Side-chain choices in a minibinder for Immunity protein 7

How can a small helical protein grip a surface where aromatic rings, acidic side chains and exposed loop backbone lie side by side? Rings offer surface to bury, but polar groups that lose their water need new partners. This site on Immunity protein 7, from Actinomycetes, poses that problem to a 77-residue minibinder.

Target sequence: MSRKLFDGEVWVHYGQIYVESGGQHLDLQESFAGQRNGLLGAAERGGLFLITGLHTGEVGFTVELHEQAPPVDDTWEEIVEASYQPLGDVELVCWGGEGSWPLDLDGFEYRARYHAVRMDEANDLDTRAADEPLVDRYLLQFWPAPPAPDRVLKQSSENAAYWHSTVGS

Starting binder: MDMEAVRKAVEFFSKLVDNAPPNIAAYIFLNTASARLLGKYLYRKFGEEFKEKLRAPRSREDIVKLMRESIREVKAQ

Structure prediction before any mutation:
Amino acid sequence: MSRKLFDGEVWVHYGQIYVESGGQHLDLQESFAGQRNGLLGAAERGGLFLITGLHTGEVGFTVELHEQAPPVDDTWEEIVEASYQPLGDVELVCWGGEGSWPLDLDGFEYRARYHAVRMDEANDLDTRAADEPLVDRYLLQFWPAPPAPDRVLKQSSENAAYWHSTVGS
Amino acid sequence: MDMEAVRKAVEFFSKLVDNAPPNIAAYIFLNTASARLLGKYLYRKFGEEFKEKLRAPRSREDIVKLMRESIREVKAQ
């Protein structure tokens, strides 16, 4: 059983968008400290720092809530996982808070699976104008699960390889 | 909004723009919690005007300029 918490286009800036709870302001370095993956930064409590291929403009974005781990969908180019526990009301939020969308998540411990497609094309584009076709898309899935280390399940792109190479230093 | 944290962010970025190469200053401004706090404060204060400035395409040098303008706006309060 699953439920869509958000589905639409969202503005990213500096190749970043975030899941926040409890009023934090996520930091790139702190969000990825001690992780194996460089796309889904979960090291700061209550937050997820999300890397996108597009630097500036709107990307496709879907958030789902599942009762249990969904099957891994290998049609996505990038797939990573990390644990996440909200500290309060949860939002998907832009760099300066100029766009925000509530996410209906309770205070459980979740597993988060972050998916991406066309990150390299979006990275080459850099900036997407409103009248240009959508390029990259992202899917973020949550389900209740005990805490576990983050994982890279799939890596296909050069952009993702770069970000994964920046962690652990 | 924690105004002590906003003032501390302004102090940090004032020193940064004066002492670091522009590409380093821009990188730190784009990726730190202090910058995101400052951005959120400016959006609350100036609304759509700040949103438009933030979303304009900019070189790394222009990001430092936005950072200086942001510092000036906060200090004028």

All structures and outcomes here are computed predictions, plausible but untested by experiment. Each mutant is built from and compared with the reference, the best design so far, initially the starting binder. Replacements are always in the binder.

1. Problem: Binder Arg36 forms a salt bridge with target Glu20, lies against target Tyr18 and Trp95, and hydrogen-bonds to the target backbone at Cys94 and Trp95. What does R36M do? Solution: It is predicted to destabilize the complex greatly, and no reliable binding arrangement emerges. Methionine keeps a long nonpolar chain, so the likely loss is arginine's charged, hydrogen-bonding tip.

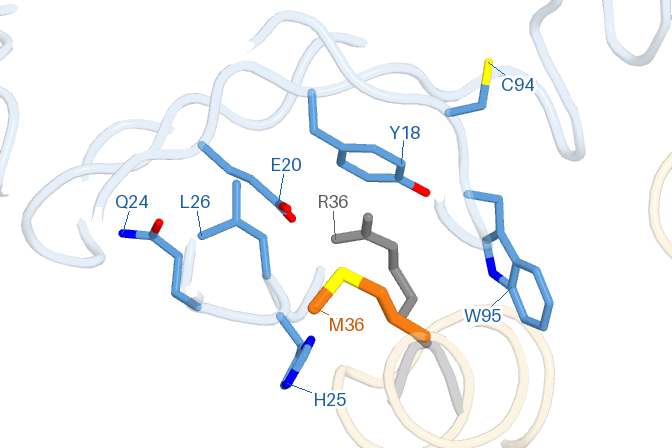
R36M overlaid on the reference pose, with the old side chain gray, the new one orange, and target residues including Tyr18, Glu20 and Trp95 blue. These views use one predicted model apiece and draw its polar contacts as dashes; a bond that most other predictions lack is treated as absent in the text.

2. Problem: Binder Gly39 grazes target Trp95 and Gly96, while binder Tyr43 rests on target Gly97 and Glu98. How does G39W+Y43H fare? Solution: Strong destabilization is predicted. The mutant cannot be placed with confidence. Tryptophan may crowd the target loop, although histidine could share the blame.

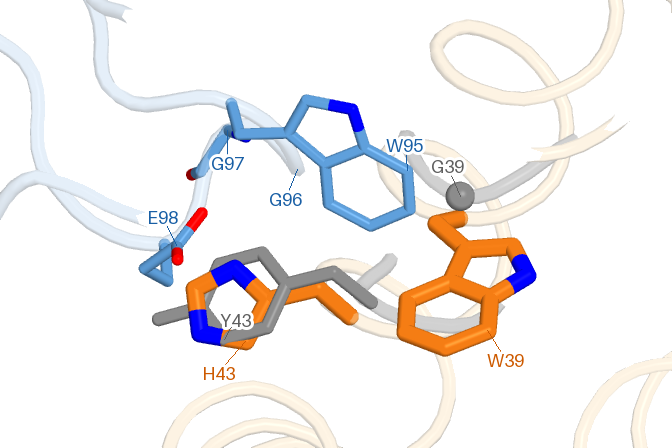
G39W+Y43H beside target Trp95, Gly96, Gly97 and Glu98.

3. Problem: Binder Leu30 touches target Tyr14, and its backbone hydrogen-bonds to target Trp95. What follows from L30Y? Solution: This replacement is predicted to stabilize the complex greatly, and the mutant becomes the reference. Tyr30 keeps the backbone bond and spreads across target His13, Tyr14 and Trp95. Binder Tyr27 also reaches target Tyr14, and binder Arg36 engages target His25. A broad ring probably fills this aromatic patch better than leucine does.

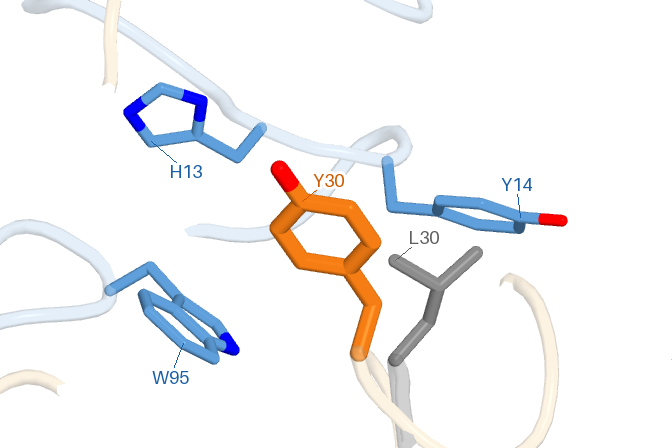
L30Y with target His13, Tyr14 and Trp95.

4. Problem: Binder Lys51 lies against target Glu98. What is the effect of K51F? Solution: The complex is predicted to be much less stable. Phenylalanine still touches Glu98, but contacts elsewhere lapse, including that of binder Tyr27 with target Tyr14. The acidic neighbor probably favors a positive charge over a nonpolar ring.

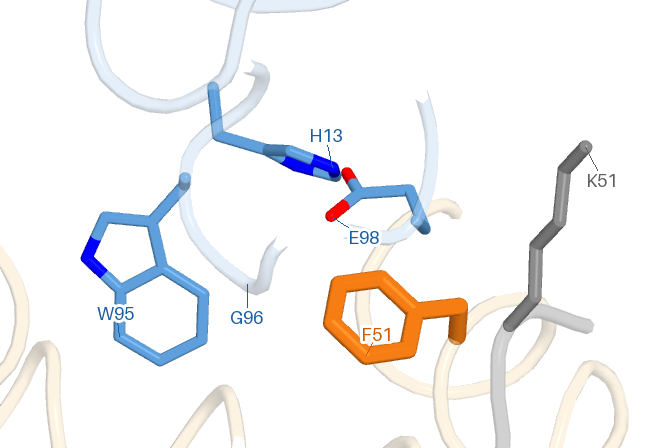
K51F near target His13, Trp95 and Glu98.

5. Problem: Binder Thr32, in a loop, brushes target Leu26 and Asp27. Binder Ala33 sits against target His25 and Asp27, bonding to the latter through its own backbone. What happens with T32F+A33T? Solution: The pair is predicted to destabilize the complex severely. No dependable pose remains. Larger side chains may not fit this close approach, though their separate effects are unknown.

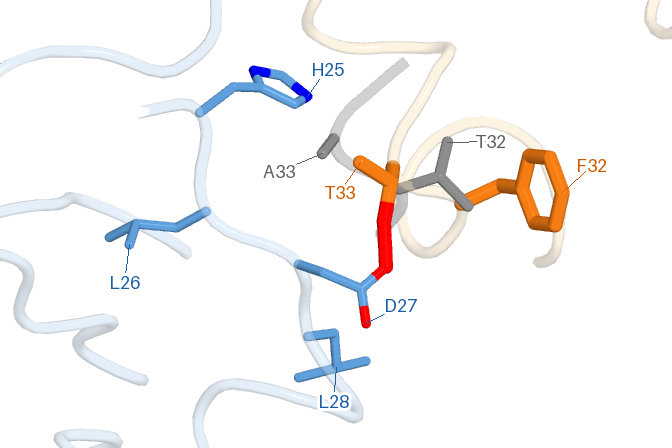
T32F+A33T alongside target His25, Leu26, Asp27 and Leu28.

6. Problem: Binder Leu54 contacts target His13, Trp95 and Glu98, while binder Arg60 skims target Tyr14 and His55. Does L54M+R60V matter? Solution: Predicted stability is essentially unchanged, so the reference stays. Met54 retains Trp95 and bonds through its backbone to His13, while Val60 has no lasting partner. Binder Pro57 and Arg58 gain contacts as binder Tyr27 and Tyr30 lose some, which may balance out.

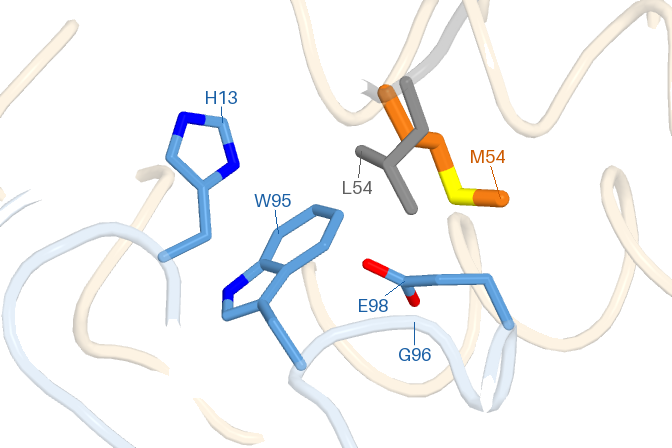
L54M with target His13, Trp95 and Glu98.

7. Problem: Binder Thr32 only just reaches target Leu26 and Asp27, as binder Ala35 does target Trp95. What comes of T32H+A35Y? Solution: A large destabilization is predicted, with no convincing placement of the binder. Light contact need not mean spare room, and either new ring could obstruct the fit.

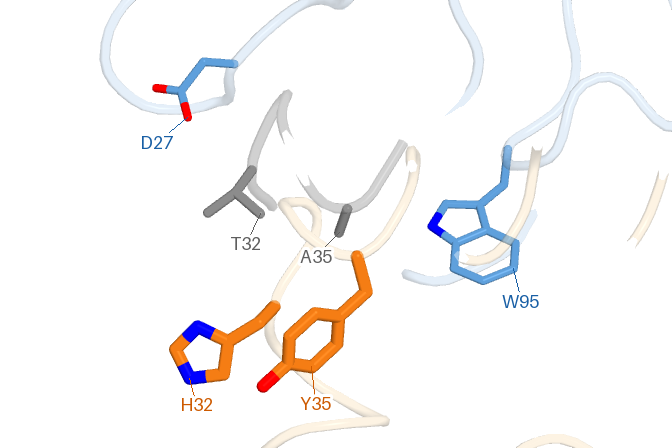
T32H+A35Y near target Asp27 and Trp95.

8. Problem: Binder Lys40 makes a salt bridge with target Glu20, hydrogen-bonds to the target's His25 and Gln24 backbone, and leans on target His25 and Gly96. How does K40E compare? Solution: It is predicted to destabilize the complex sharply. Glu40 keeps only the His25 hydrogen bond, and binder Arg36 loses its bonds to the target backbone at His25 and Cys94. Repulsion from Glu20 likely replaces attraction.

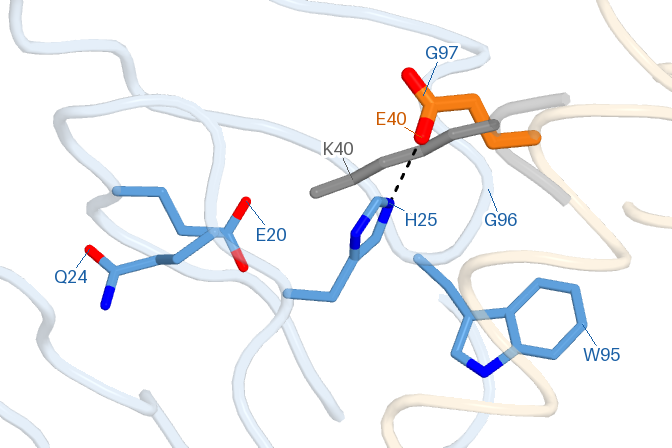
K40E with target Glu20, Gln24, His25 and Gly96.

9. Problem: Binder Phe29 rests against target Trp95. What does F29D bring? Solution: Predicted stability falls steeply, and the binder's position becomes uncertain. Aspartate probably removes nonpolar cover from the tryptophan while adding a charge that is costly to bury.

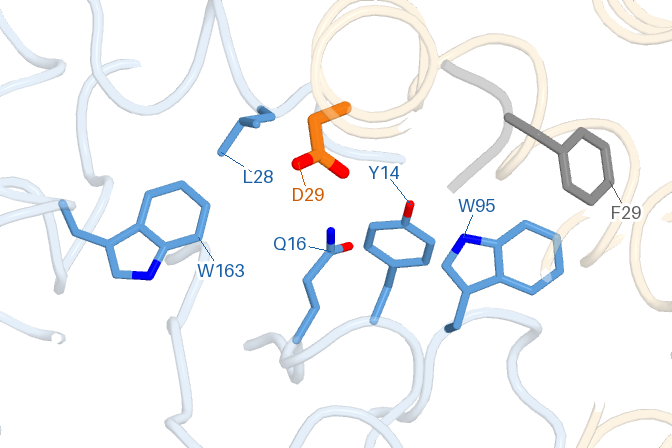
F29D overlaid on the reference pose, near target Tyr14, Gln16, Leu28 and Trp95.

10. Problem: Binder Arg60 makes glancing contact with target Tyr14 and His55. What results from R60D? Solution: The replacement is predicted to stabilize the complex and is carried forward. Asp60 has no persistent target contact, though binder Asn31 now touches target Tyr14. The contacts do not clearly explain the gain.

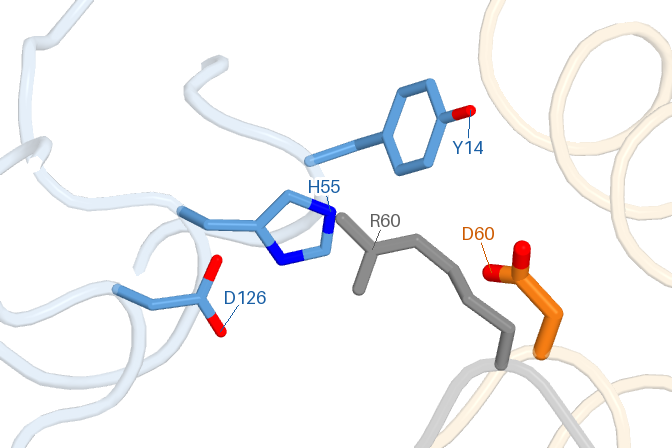
R60D with target Tyr14, His55 and Asp126.

11. Problem: Binder Leu37 sits against target His25. How does L37R turn out? Solution: It is predicted to destabilize the complex substantially. Arg37 still meets His25 and new contacts appear elsewhere, but binder Tyr30 loses its packing against target His13 and Trp95. The long, charged side chain may shift the binder off that aromatic patch.

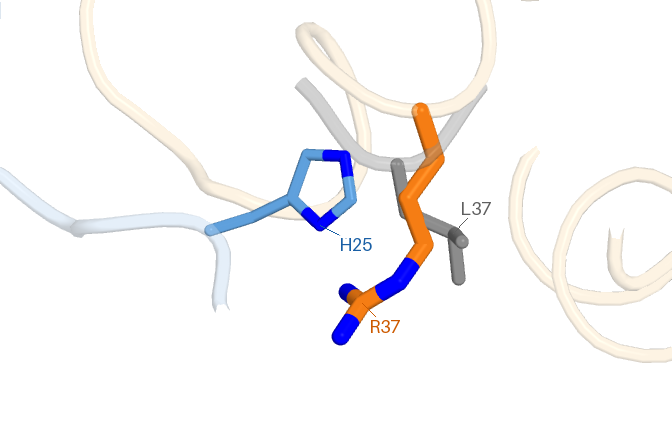
L37R beside target His25.

12. Problem: Binder Arg36 pairs with target Glu20 and contacts target Tyr18, His25, Cys94 and Trp95. Binder Arg55 pairs with target Glu98 and lies on target Trp11. What does R36F+R55S do? Solution: The prediction is a heavily destabilized complex without a trustworthy pose. Neither new residue can form a salt bridge, a likely cause that agrees with R36M, but the share due to R55S is unknown.

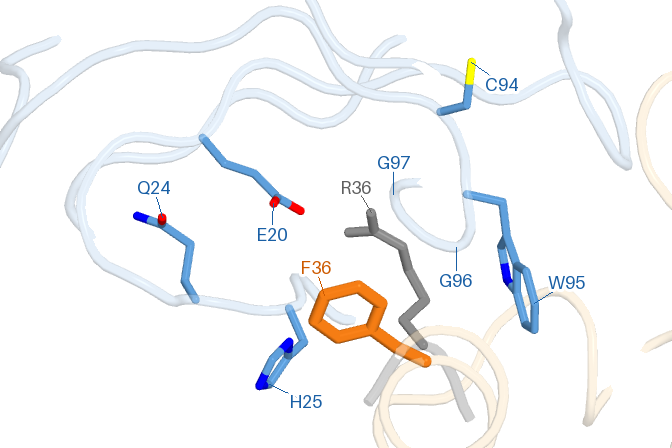
R36F overlaid on the reference pose, with target Glu20, His25, Cys94 and Trp95.

13. Problem: Neither Asn23 nor Asp60 of the binder touches the target consistently. What is expected of N23R+D60I? Solution: Together they are predicted to destabilize the complex greatly. The new residues also lack steady partners, yet binder Tyr30 leaves target His13 and binder Lys51 loses a bond to the target's Glu98 backbone. An indirect effect of charge or helix packing is possible, but the cause is unclear.

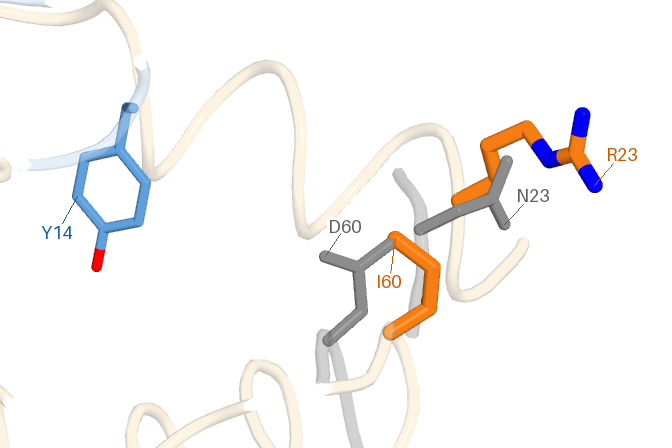
N23R+D60I with target Tyr14.

14. Problem: Binder Phe29 presses on target Trp95, which binder Ala35 scarcely reaches. How does F29I+A35G fare? Solution: This mutant is predicted to stabilize the complex and becomes the reference. Ile29 lies against Trp95 and hydrogen-bonds to it through the backbone. Binder Tyr30 and Asp60 gain hydrogen bonds to target His13 and Tyr14 respectively, while some other packing is lost. Smaller side chains may let the binder settle around Trp95, though neither replacement can be credited alone.

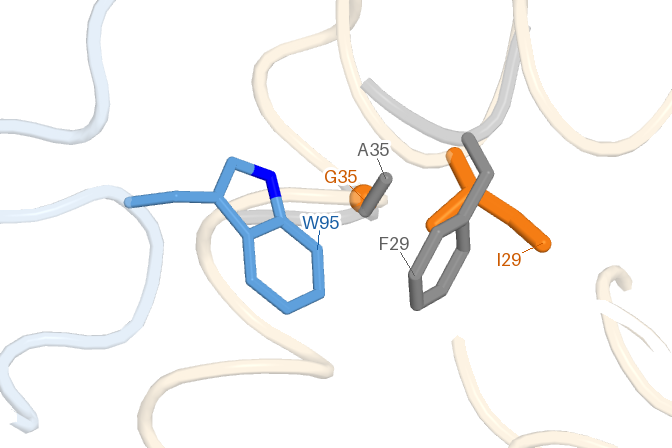
F29I+A35G around target Trp95.

15. Problem: Binder Gly39 lightly touches target Trp95 and Gly96, and binder Tyr43 covers target Gly97 and Glu98. What follows from G39A+Y43F? Solution: The pair is predicted to leave stability about level and is not retained. Ala39 meets Trp95 and Phe43 keeps tyrosine's packing, while contacts around binder Ile29 and Tyr30 rearrange. These modest changes appear to be accommodated, suggesting that the hydroxyl of Tyr43 is dispensable.

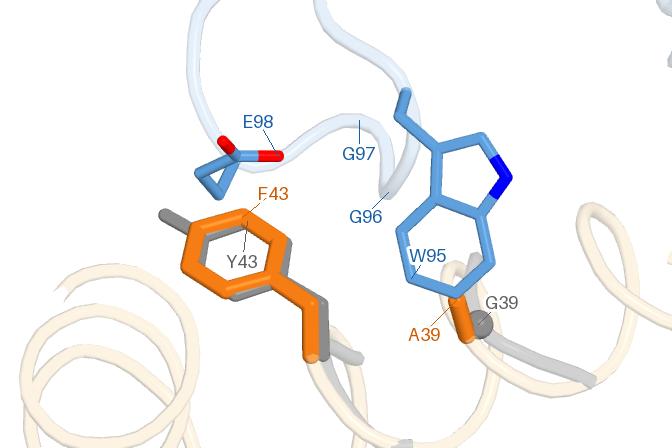
G39A+Y43F beside target Trp95, Gly96, Gly97 and Glu98.

The best design overall is mutant 14, which carries F29I+L30Y+A35G+R60D and is predicted to form a far more stable complex than the starting binder.

Final sequence: MDMEAVRKAVEFFSKLVDNAPPNIAAYIIYNTASGRLLGKYLYRKFGEEFKEKLRAPRSDEDIVKLMRESIREVKAQ

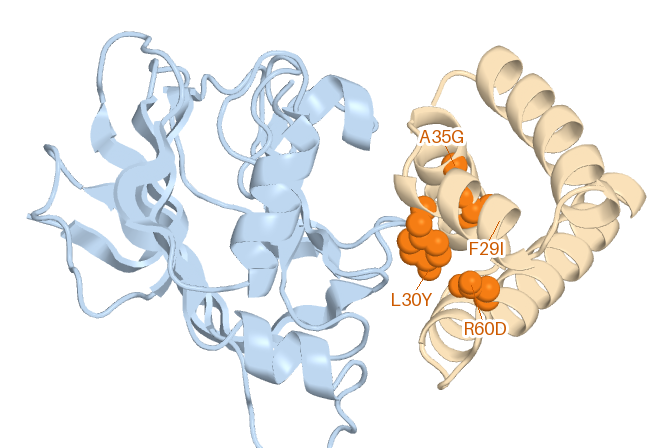
The whole final complex, with the target pale blue, the binder pale orange, and side chains that differ from the start as orange spheres.

What does this target want? The predictions favor a binder that surrounds target Trp95 with nonpolar surface, using a hydrophobic residue at binder position 29, supported by Leu54 and Met67. They favor tyrosine at binder position 30, where it also reaches target His13 and Tyr14.

They also favor positive charge facing the target's acids: binder Arg36 and Lys40 at target Glu20, and binder Lys51, perhaps with Arg55, at target Glu98. Binder Leu37 suits target His25. Binder Asn31 hydrogen-bonds to target Gln16 and Leu28, though its importance is untested. Aspartate is preferred to arginine at binder position 60, for uncertain reasons.

On the evidence of paired replacements only, binder positions 32, 33, 35 and 39 are best kept small, with tyrosine or phenylalanine at 43. The predictions argue against bulk at those close approaches, against aspartate at 29 or arginine at 37, and against removing or reversing the positive charges at 36, 40 and 51.